Side-chain recognition between a minibinder and a DUF2004 protein

The target is a DUF2004 domain-containing protein from Bacteroidota: MTNYLLPPFGQINLASLNEEYNAVVELDGHSISLDINFEKTTIEENLINIIKQFIENIPKFDKQNIVSILNEYNDENGETVKRYIDFHIEEYAQSELVKLIDYGNTAIAAEEQLLNKLKLERVGFYPDGKYDAESFAIFDYTFEGNVYLDGVRTITDQIIAVKTDSKGELEYLAWES

The starting design is a 63-residue minibinder: ERSRAVRIEFDIPVEDVRRAMRELAELRDRWAEATGAKHPHDRFRYTYEFDGDIVHIVVTIVV

Predicted complex (target, then binder):
Amino acid sequence: MTNYLLPPFGQINLASLNEEYNAVVELDGHSISLDINFEKTTIEENLINIIKQFIENIPKFDKQNIVSILNEYNDENGETVKRYIDFHIEEYAQSELVKLIDYGNTAIAAEEQLLNKLKLERVGFYPDGKYDAESFAIFDYTFEGNVYLDGVRTITDQIIAVKTDSKGELEYLAWES
Amino acid sequence: ERSRAVRIEFDIPVEDVRRAMRELAELRDRWAEATGAKHPHDRFRYTYEFDGDIVHIVVTIVV
Repeated sequence: MTNYLLPPFGQINLASLNEEYNAVVELDGHSISLDINFEKTTIEENLINIIKQFIENIPKFDKQNIVSILNEYNDENGETVKRYIDFHIEEYAQSELVKLIDYGNTAIAAEEQLLNKLKLERVGFYPDGKYDAESFAIFDYTFEGNVYLDGVRTITDQIIAVKTDSKGELEYLAWES
Repeated sequence: ERSRAVRIEFDIPVEDVRRAMRELAELRDRWAEATGAKHPHDRFRYTYEFDGDIVHIVVTIVV
């Protein structure tokens, strides 16, 4: 029996893994959820150490991811983040977006106001490829205040997923739901 | 036991995309409620690729 302390998840038995572990942590004054998903029932200590170190660096990776999102938005050949933002501007009524956009502000475009509201809400880990995942980690970004209420998103079901390797380096961005 | 993924791809007019998103989200929500899944998007992943007036939708279902 091999017990391993993995904050914030607590004690994990490396020889008898659950399929999933879930936790909630605070990041810069807001809550994010973390989940680890295992295909196998065992894991080597060096891989769990990599997960532990990754978790400790989430604040750093979040800042890197925001830069990546902004860079892609401003890239003349990038379409993912721009299409995501434009979709909400074009398809949502002002009454649906009034908590995110100050429509009276003529100094900052509505698109830029929305872009600046993207916040990390979840990090998912797939260290052994559960769910046919190709990336070690997925960071889910959506608008501030877009929470679940009674199992339903209060603003939009759509996210920007930032997919990374085990070192937190960007592999690609995707608009997902 | 090994997970398997099924991909379903189709195109819709861009003007229909918001309705399609709601219908896909409702389908996944019903499935999640019935099964107790906490992260149903891991099983039902939806991606959207825009090409002019057409949206290419990829549904990935993990069984």

All structures and binding changes described here are computed, and none has been confirmed by measurement.

The binder's first helix lays Val17, Arg18 and Met21 against target Phe87. Its second strand pairs with the backbone of target Ser177 through Tyr46, while Tyr48 and Phe50 rest on target Trp175. The loop between them brings Asp42 up to target Asp35, Arg122, Tyr126 and Tyr131. Each round is compared with the working design, the best variant so far.

1. With p.Asp42Arg on the binder, predicted binding goes up, and the change is kept. The aspartate forms a salt bridge with target Arg122 but lies near the like-charged Asp35, whereas the arginine only grazes target Glu20, Asn22 and Ser33. The binder shifts, bringing its N-terminus onto target Glu19. Relief of repulsion may contribute, as may the new placement.

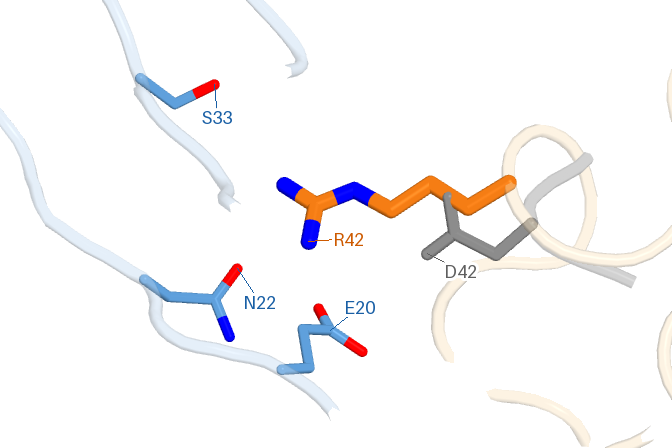
The p.Asp42Arg site, with the old binder laid onto the new pose, shows the old side chain in gray, the new in orange, and target Glu20, Asn22 and Ser33 in blue. Only one of the repeated predictions is pictured each time, with dashes for its possible hydrogen bonds; the text goes by what most predictions agree on, which may be fewer bonds.

2. The model says p.Arg2Gln + p.Tyr48Thr weakens the interface, so the pair is dropped. Gln2 lacks the arginine's hydrogen bonds to the target backbone. Thr48 keeps the backbone pairing with target Trp175 but loses the ring's packing and its hydrogen bond to target Ser177. Either loss could be responsible.

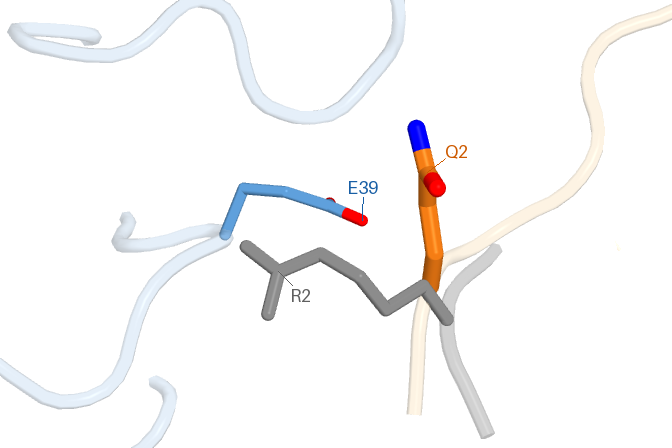
The p.Arg2Gln site beside target Glu39, with the old binder overlaid on the new pose.

3. Compared with the working design, p.Lys38Leu produces equivalent predicted binding and is not adopted. This loop lysine merely brushes target Gly151, and leucine finds no lasting partner, so the position seems peripheral.

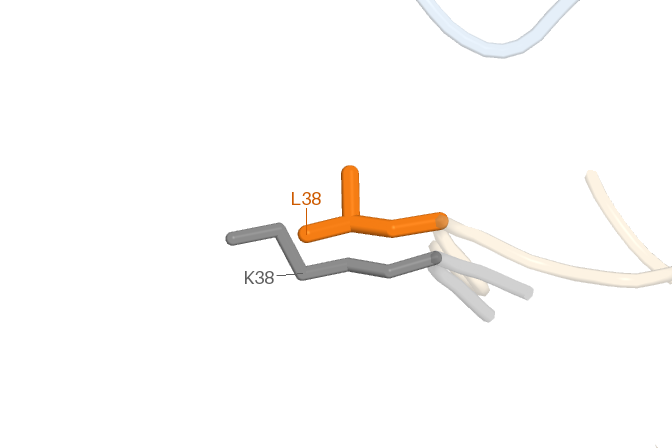
The p.Lys38Leu site, with no target residue near enough to draw.

4. With p.Glu1Arg + p.Tyr48Trp, computed binding is flat, and the working design stands. Arg1 gains hydrogen bonds to the target backbone as its neighbors exchange partners. Trp48 still lies on target Trp175 and forms a hydrogen bond to Gln158, suggesting that another large aromatic can serve here.

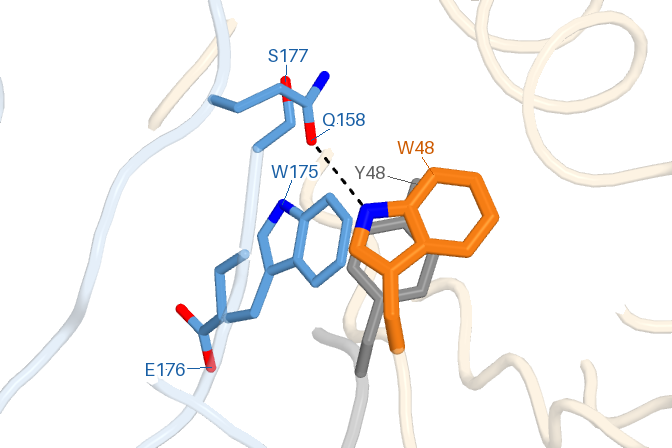
The p.Tyr48Trp site with target Gln158, Trp175, Glu176 and Ser177.

5. The model says p.Tyr48Val + p.Phe50Glu weakens the interface, and neither change is kept. Both rings that cover target Trp175 are removed, a plausible cause. The variant cannot be placed reliably on the target, however, so its contacts are unknown.

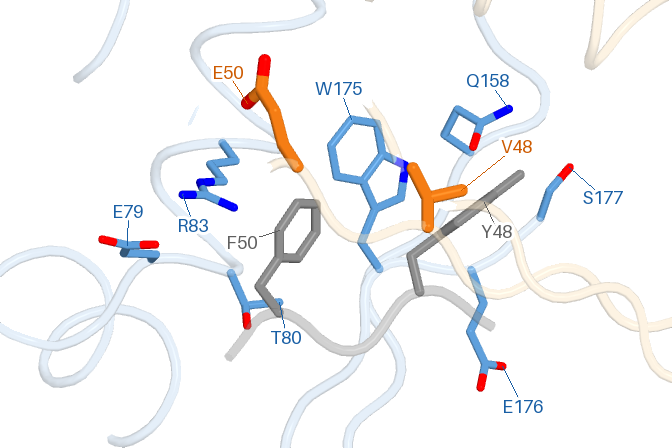
The p.Tyr48Val + p.Phe50Glu sites with target Glu79, Arg83, Trp175 and Ser177.

6. In the second strand, p.Arg45Glu + p.Thr47Arg produces equivalent modelled binding and is set aside. Glu45 gives up salt bridges to target Asp140 and Glu176 but escapes the positive charge of target Arg122. Arg47 lies against target Ala174 and Glu176, near the like-charged Lys163. The contacts do not readily explain this tolerance.

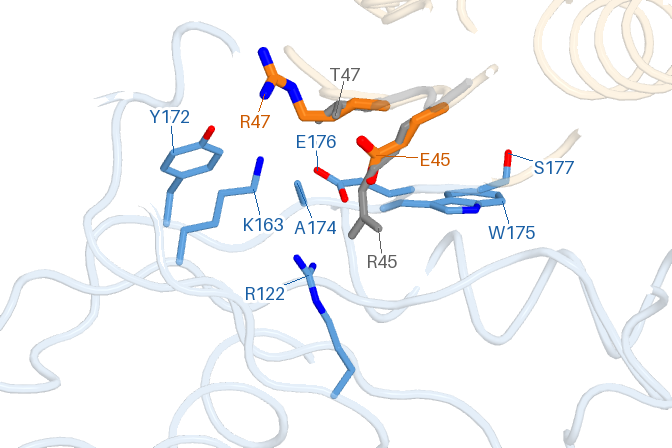
The p.Arg45Glu + p.Thr47Arg sites with target Arg122, Lys163, Ala174 and Glu176.

7. With p.Arg28Thr + p.Lys38Asn, predicted binding stays level, and the pair is not retained. Helix residue Arg28 forms a salt bridge with target Asp157 and a hydrogen bond to the Ser177 backbone, while neither replacement holds a contact. These polar links appear dispensable in this setting, perhaps because water competes for them.

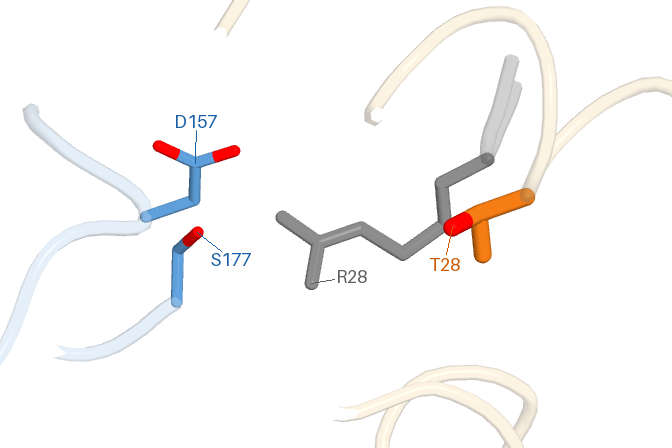
The p.Arg28Thr site with target Asp157 and Ser177.

8. The model says p.His41Glu + p.Thr47Ser leaves the interface about as strong, so the working design remains. Glu41 loses the histidine's packing on target Tyr148, and Ser47 loses the threonine's hydrogen bond to target Glu176. New packing by binder Met21 and Arg42 may compensate.

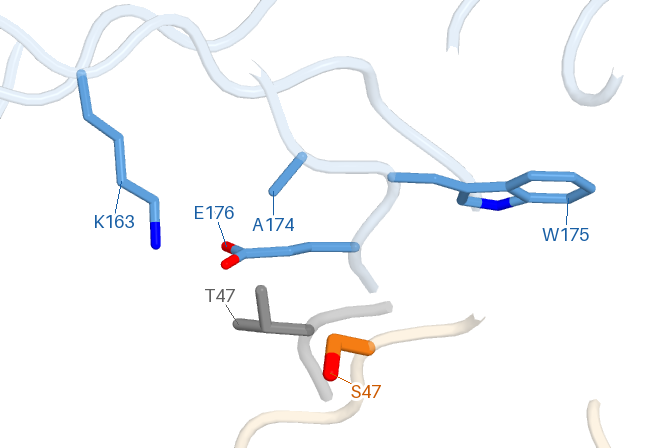
The p.Thr47Ser site with target Lys163, Ala174, Trp175 and Glu176.

9. Against the working design, p.Met21Val + p.Tyr46His produces far tighter predicted binding, and both changes are carried forward. On the helix, Val21 retains target Phe87 and Trp175 as partners and adds Gln158. On the strand, His46 keeps its backbone bond to target Ser177 and now packs there too. The pose shifts again. Smaller side chains may let the binder settle more snugly, though neither change can be credited alone.

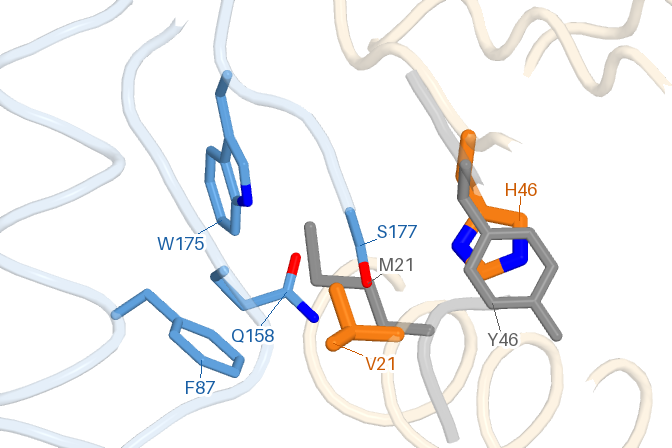
The p.Met21Val + p.Tyr46His sites with target Phe87, Gln158, Trp175 and Ser177.

10. With p.Ala25Lys + p.Arg28Glu on the helix, computed binding goes down, and the pair is discarded. Lys25 gains a salt bridge to target Asp157, but Glu28 loses the arginine's hydrogen bonds and packing at target Ser177. An acid may be unwelcome so close to the target's Asp157 and C-terminus, although the bulkier lysine could also carry a cost.

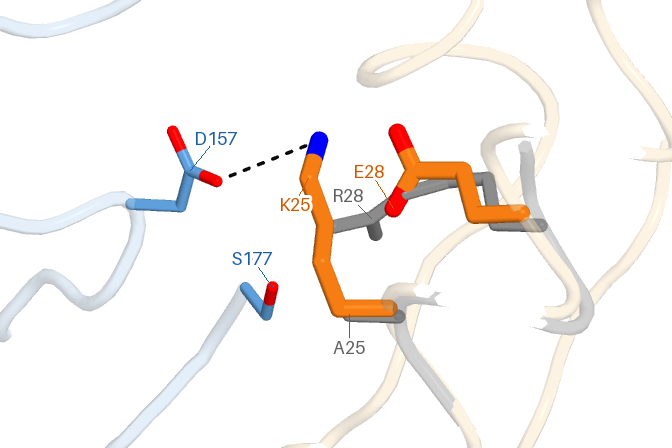
The p.Ala25Lys + p.Arg28Glu sites with target Asp157 and Ser177.

11. The model says p.Arg2Lys leaves the interface intact, and the arginine stays. In the present pose either side chain only skims target Glu39, so this conservative exchange probably has little to disturb.

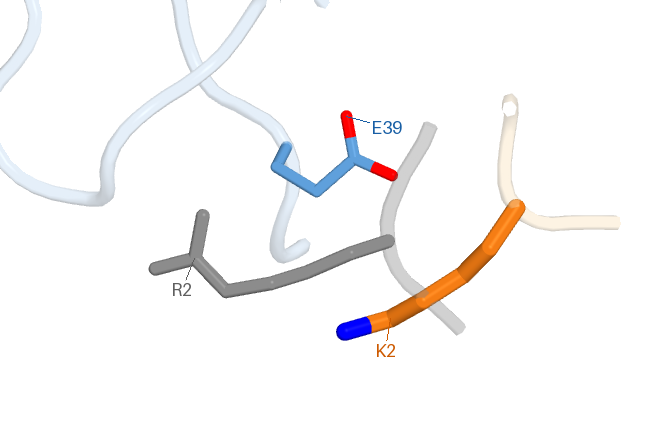
The p.Arg2Lys site beside target Glu39, with the old binder overlaid on the new pose.

12. On its own, p.Phe50Glu produces far looser predicted binding and is rejected. The phenylalanine sits against target Glu79, Arg83 and Trp175. Glutamate makes a salt bridge with Arg83, but it loses Trp175 and brings negative charge beside Glu79. The ion pair apparently cannot repay the lost aromatic packing and added repulsion, a reading consistent with round 5.

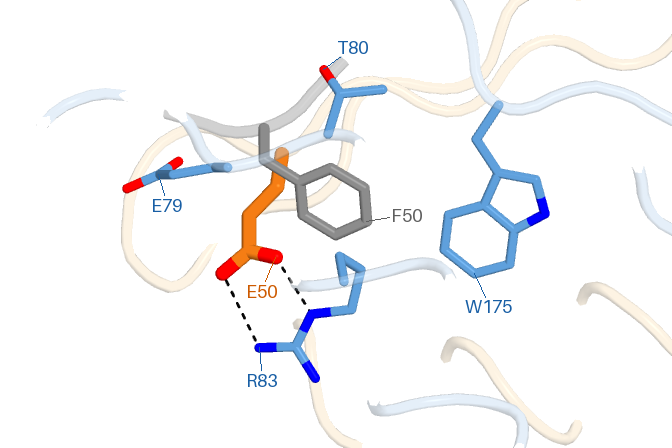
The p.Phe50Glu site with target Glu79, Thr80, Arg83 and Trp175.

13. With p.Val14Tyr + p.Asp51Lys, modelled binding is flat, and neither change is taken up. Tyr14 leans on target Arg83 as the valine does, and binder position 51 scarcely reaches target Glu79 with either charge. Neither finds a new partner, which may explain the indifference.

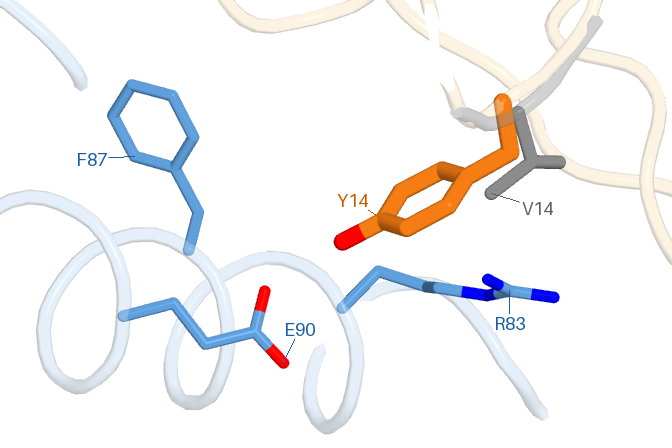
The p.Val14Tyr site with target Arg83, Phe87 and Glu90.

14. The model says p.Thr60Asn leaves interface strength about the same, so threonine remains. In the third strand, asparagine turns a glancing contact with target Asp132 into a hydrogen bond. That bond may do little more than replace those both groups would make with water.

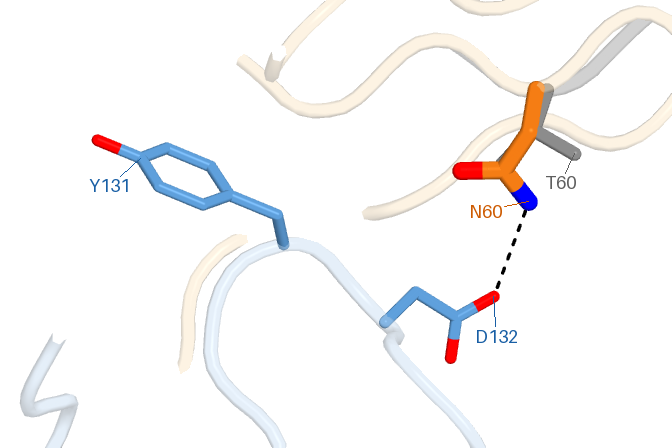
The p.Thr60Asn site with target Tyr131 and Asp132.

15. Relative to the working design, p.Ala25Ser + p.His46Val produces tighter predicted binding and is kept. Where alanine has no stable contact, Ser25 hydrogen-bonds to target Asp157 and Gln158, and binder Arg28 regains its salt bridge with Asp157. Val46 preserves the backbone pairing with target Ser177. The polar network, valine's preference for strands, or both may account for the gain.

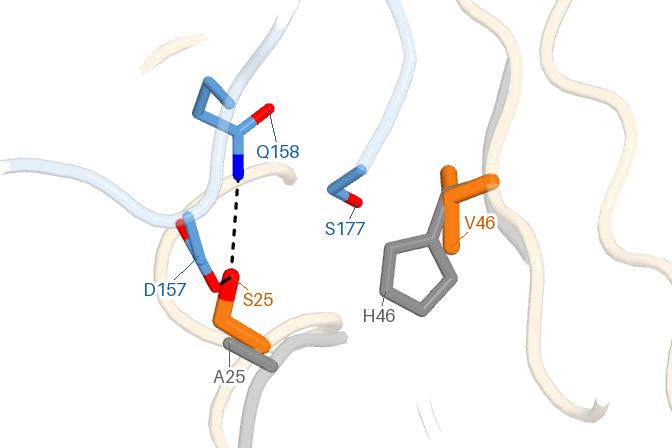
The p.Ala25Ser + p.His46Val sites with target Asp157, Gln158 and Ser177.

16. With p.Arg28Leu + p.Arg42Gln, predicted binding falls, and both arginines stay. Leu28 loses hold of target Asp157 and Ser177. Arg42 by now forms salt bridges with target Glu20 and Asp35 and also contacts Asn37 and Tyr131, whereas glutamine offers only a hydrogen bond to Asp35. The loss of charge pairing is a likely cause. Round 7 hints that position 42 matters more, but it involves an earlier pose.

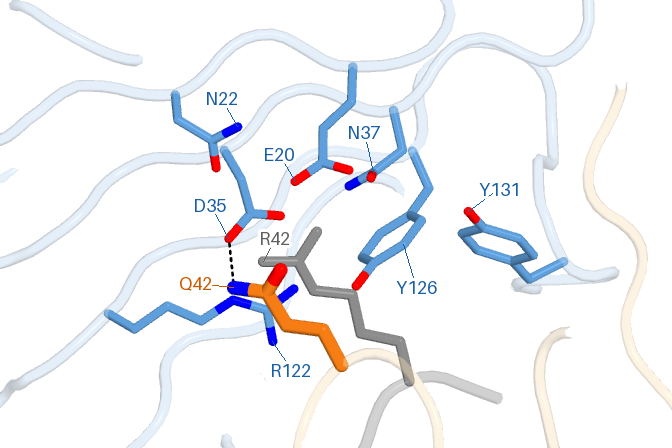
The p.Arg42Gln site with target Glu20, Asp35, Asn37 and Tyr131.

17. The model says p.Arg43Gln + p.Glu49Phe strengthens the interface, and the pair joins the working design. Gln43 rests on target Tyr131 as the arginine does. Phe49 gives up the glutamate's hydrogen bond to target Tyr172 but still packs against it. An aromatic ring may suit that tyrosine better than a carboxylate, which is costly to shield from water, though the two changes are not separated.

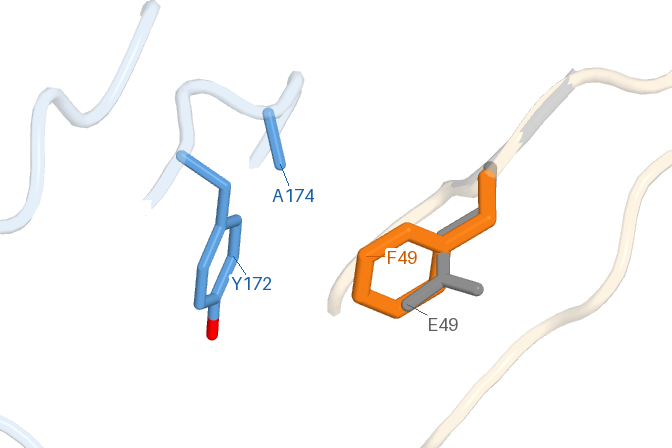
The p.Glu49Phe site with target Tyr172 and Ala174.

18. Compared with the working design, p.Arg7Lys + p.Arg42Lys produces equivalent computed binding and is not adopted. In the first strand, Lys7 maintains the salt bridges to target Asp132 and Glu134, and Lys42 maintains those to target Glu20 and Asp35. Positive charge seems to matter more here than arginine's particular shape.

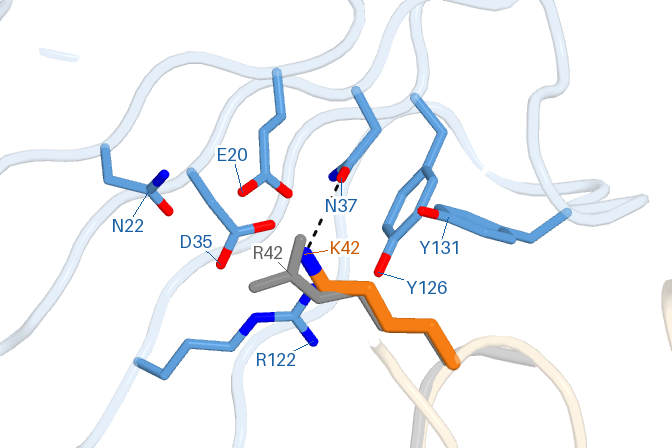
The p.Arg42Lys site with target Glu20, Asp35, Asn37 and Tyr131.

The highest-ranked variant is that of round 17, predicted to bind far better than the start. It carries p.Met21Val + p.Ala25Ser + p.Asp42Arg + p.Arg43Gln + p.Tyr46Val + p.Glu49Phe.

Its sequence is: ERSRAVRIEFDIPVEDVRRAVRELSELRDRWAEATGAKHPHRQFRVTYFFDGDIVHIVVTIVV

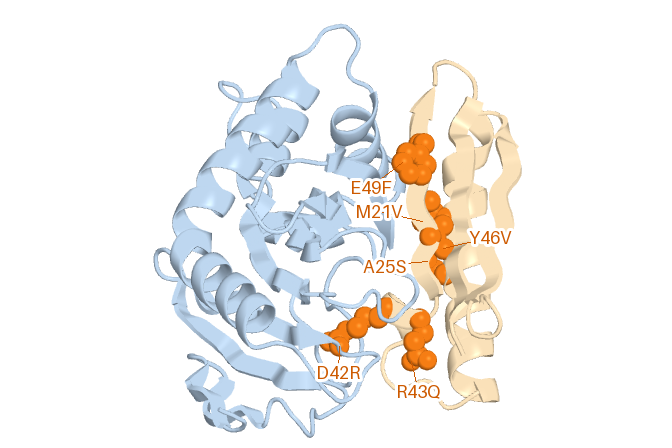
The final complex, with the target in pale blue, the binder in pale orange and side chains that differ from the start as orange spheres.

The predictions favor a binder whose second strand pairs with the backbone of target Trp175 and Ser177 and covers the adjacent surface with aromatic rings. Binder Phe50 has the clearest individual support. The favored variants also have tyrosine or tryptophan at 48, against target Trp175, and phenylalanine at 49, against target Tyr172. They use compact side chains nearby: valine at 21 and 46, and serine at 25 facing target Asp157. Apart from Phe50, these preferences rest on paired changes.

Around this core, the predictions favor positive charge opposite the target's acids. Arginine or lysine serves at binder position 42, facing target Glu20 and Asp35, and at 7, facing target Asp132 and Glu134. Binder Arg28 suits target Asp157 and Ser177, although it is dispensable in one earlier setting. Little is gained from the changes tried at binder positions 14, 38, 51 and 60. The choices to avoid are an acid at 42 or 50 and, on the less direct evidence of paired changes, a small side chain at 48, an acid at 28 alongside lysine at 25, and the loss of both positive charges at 28 and 42.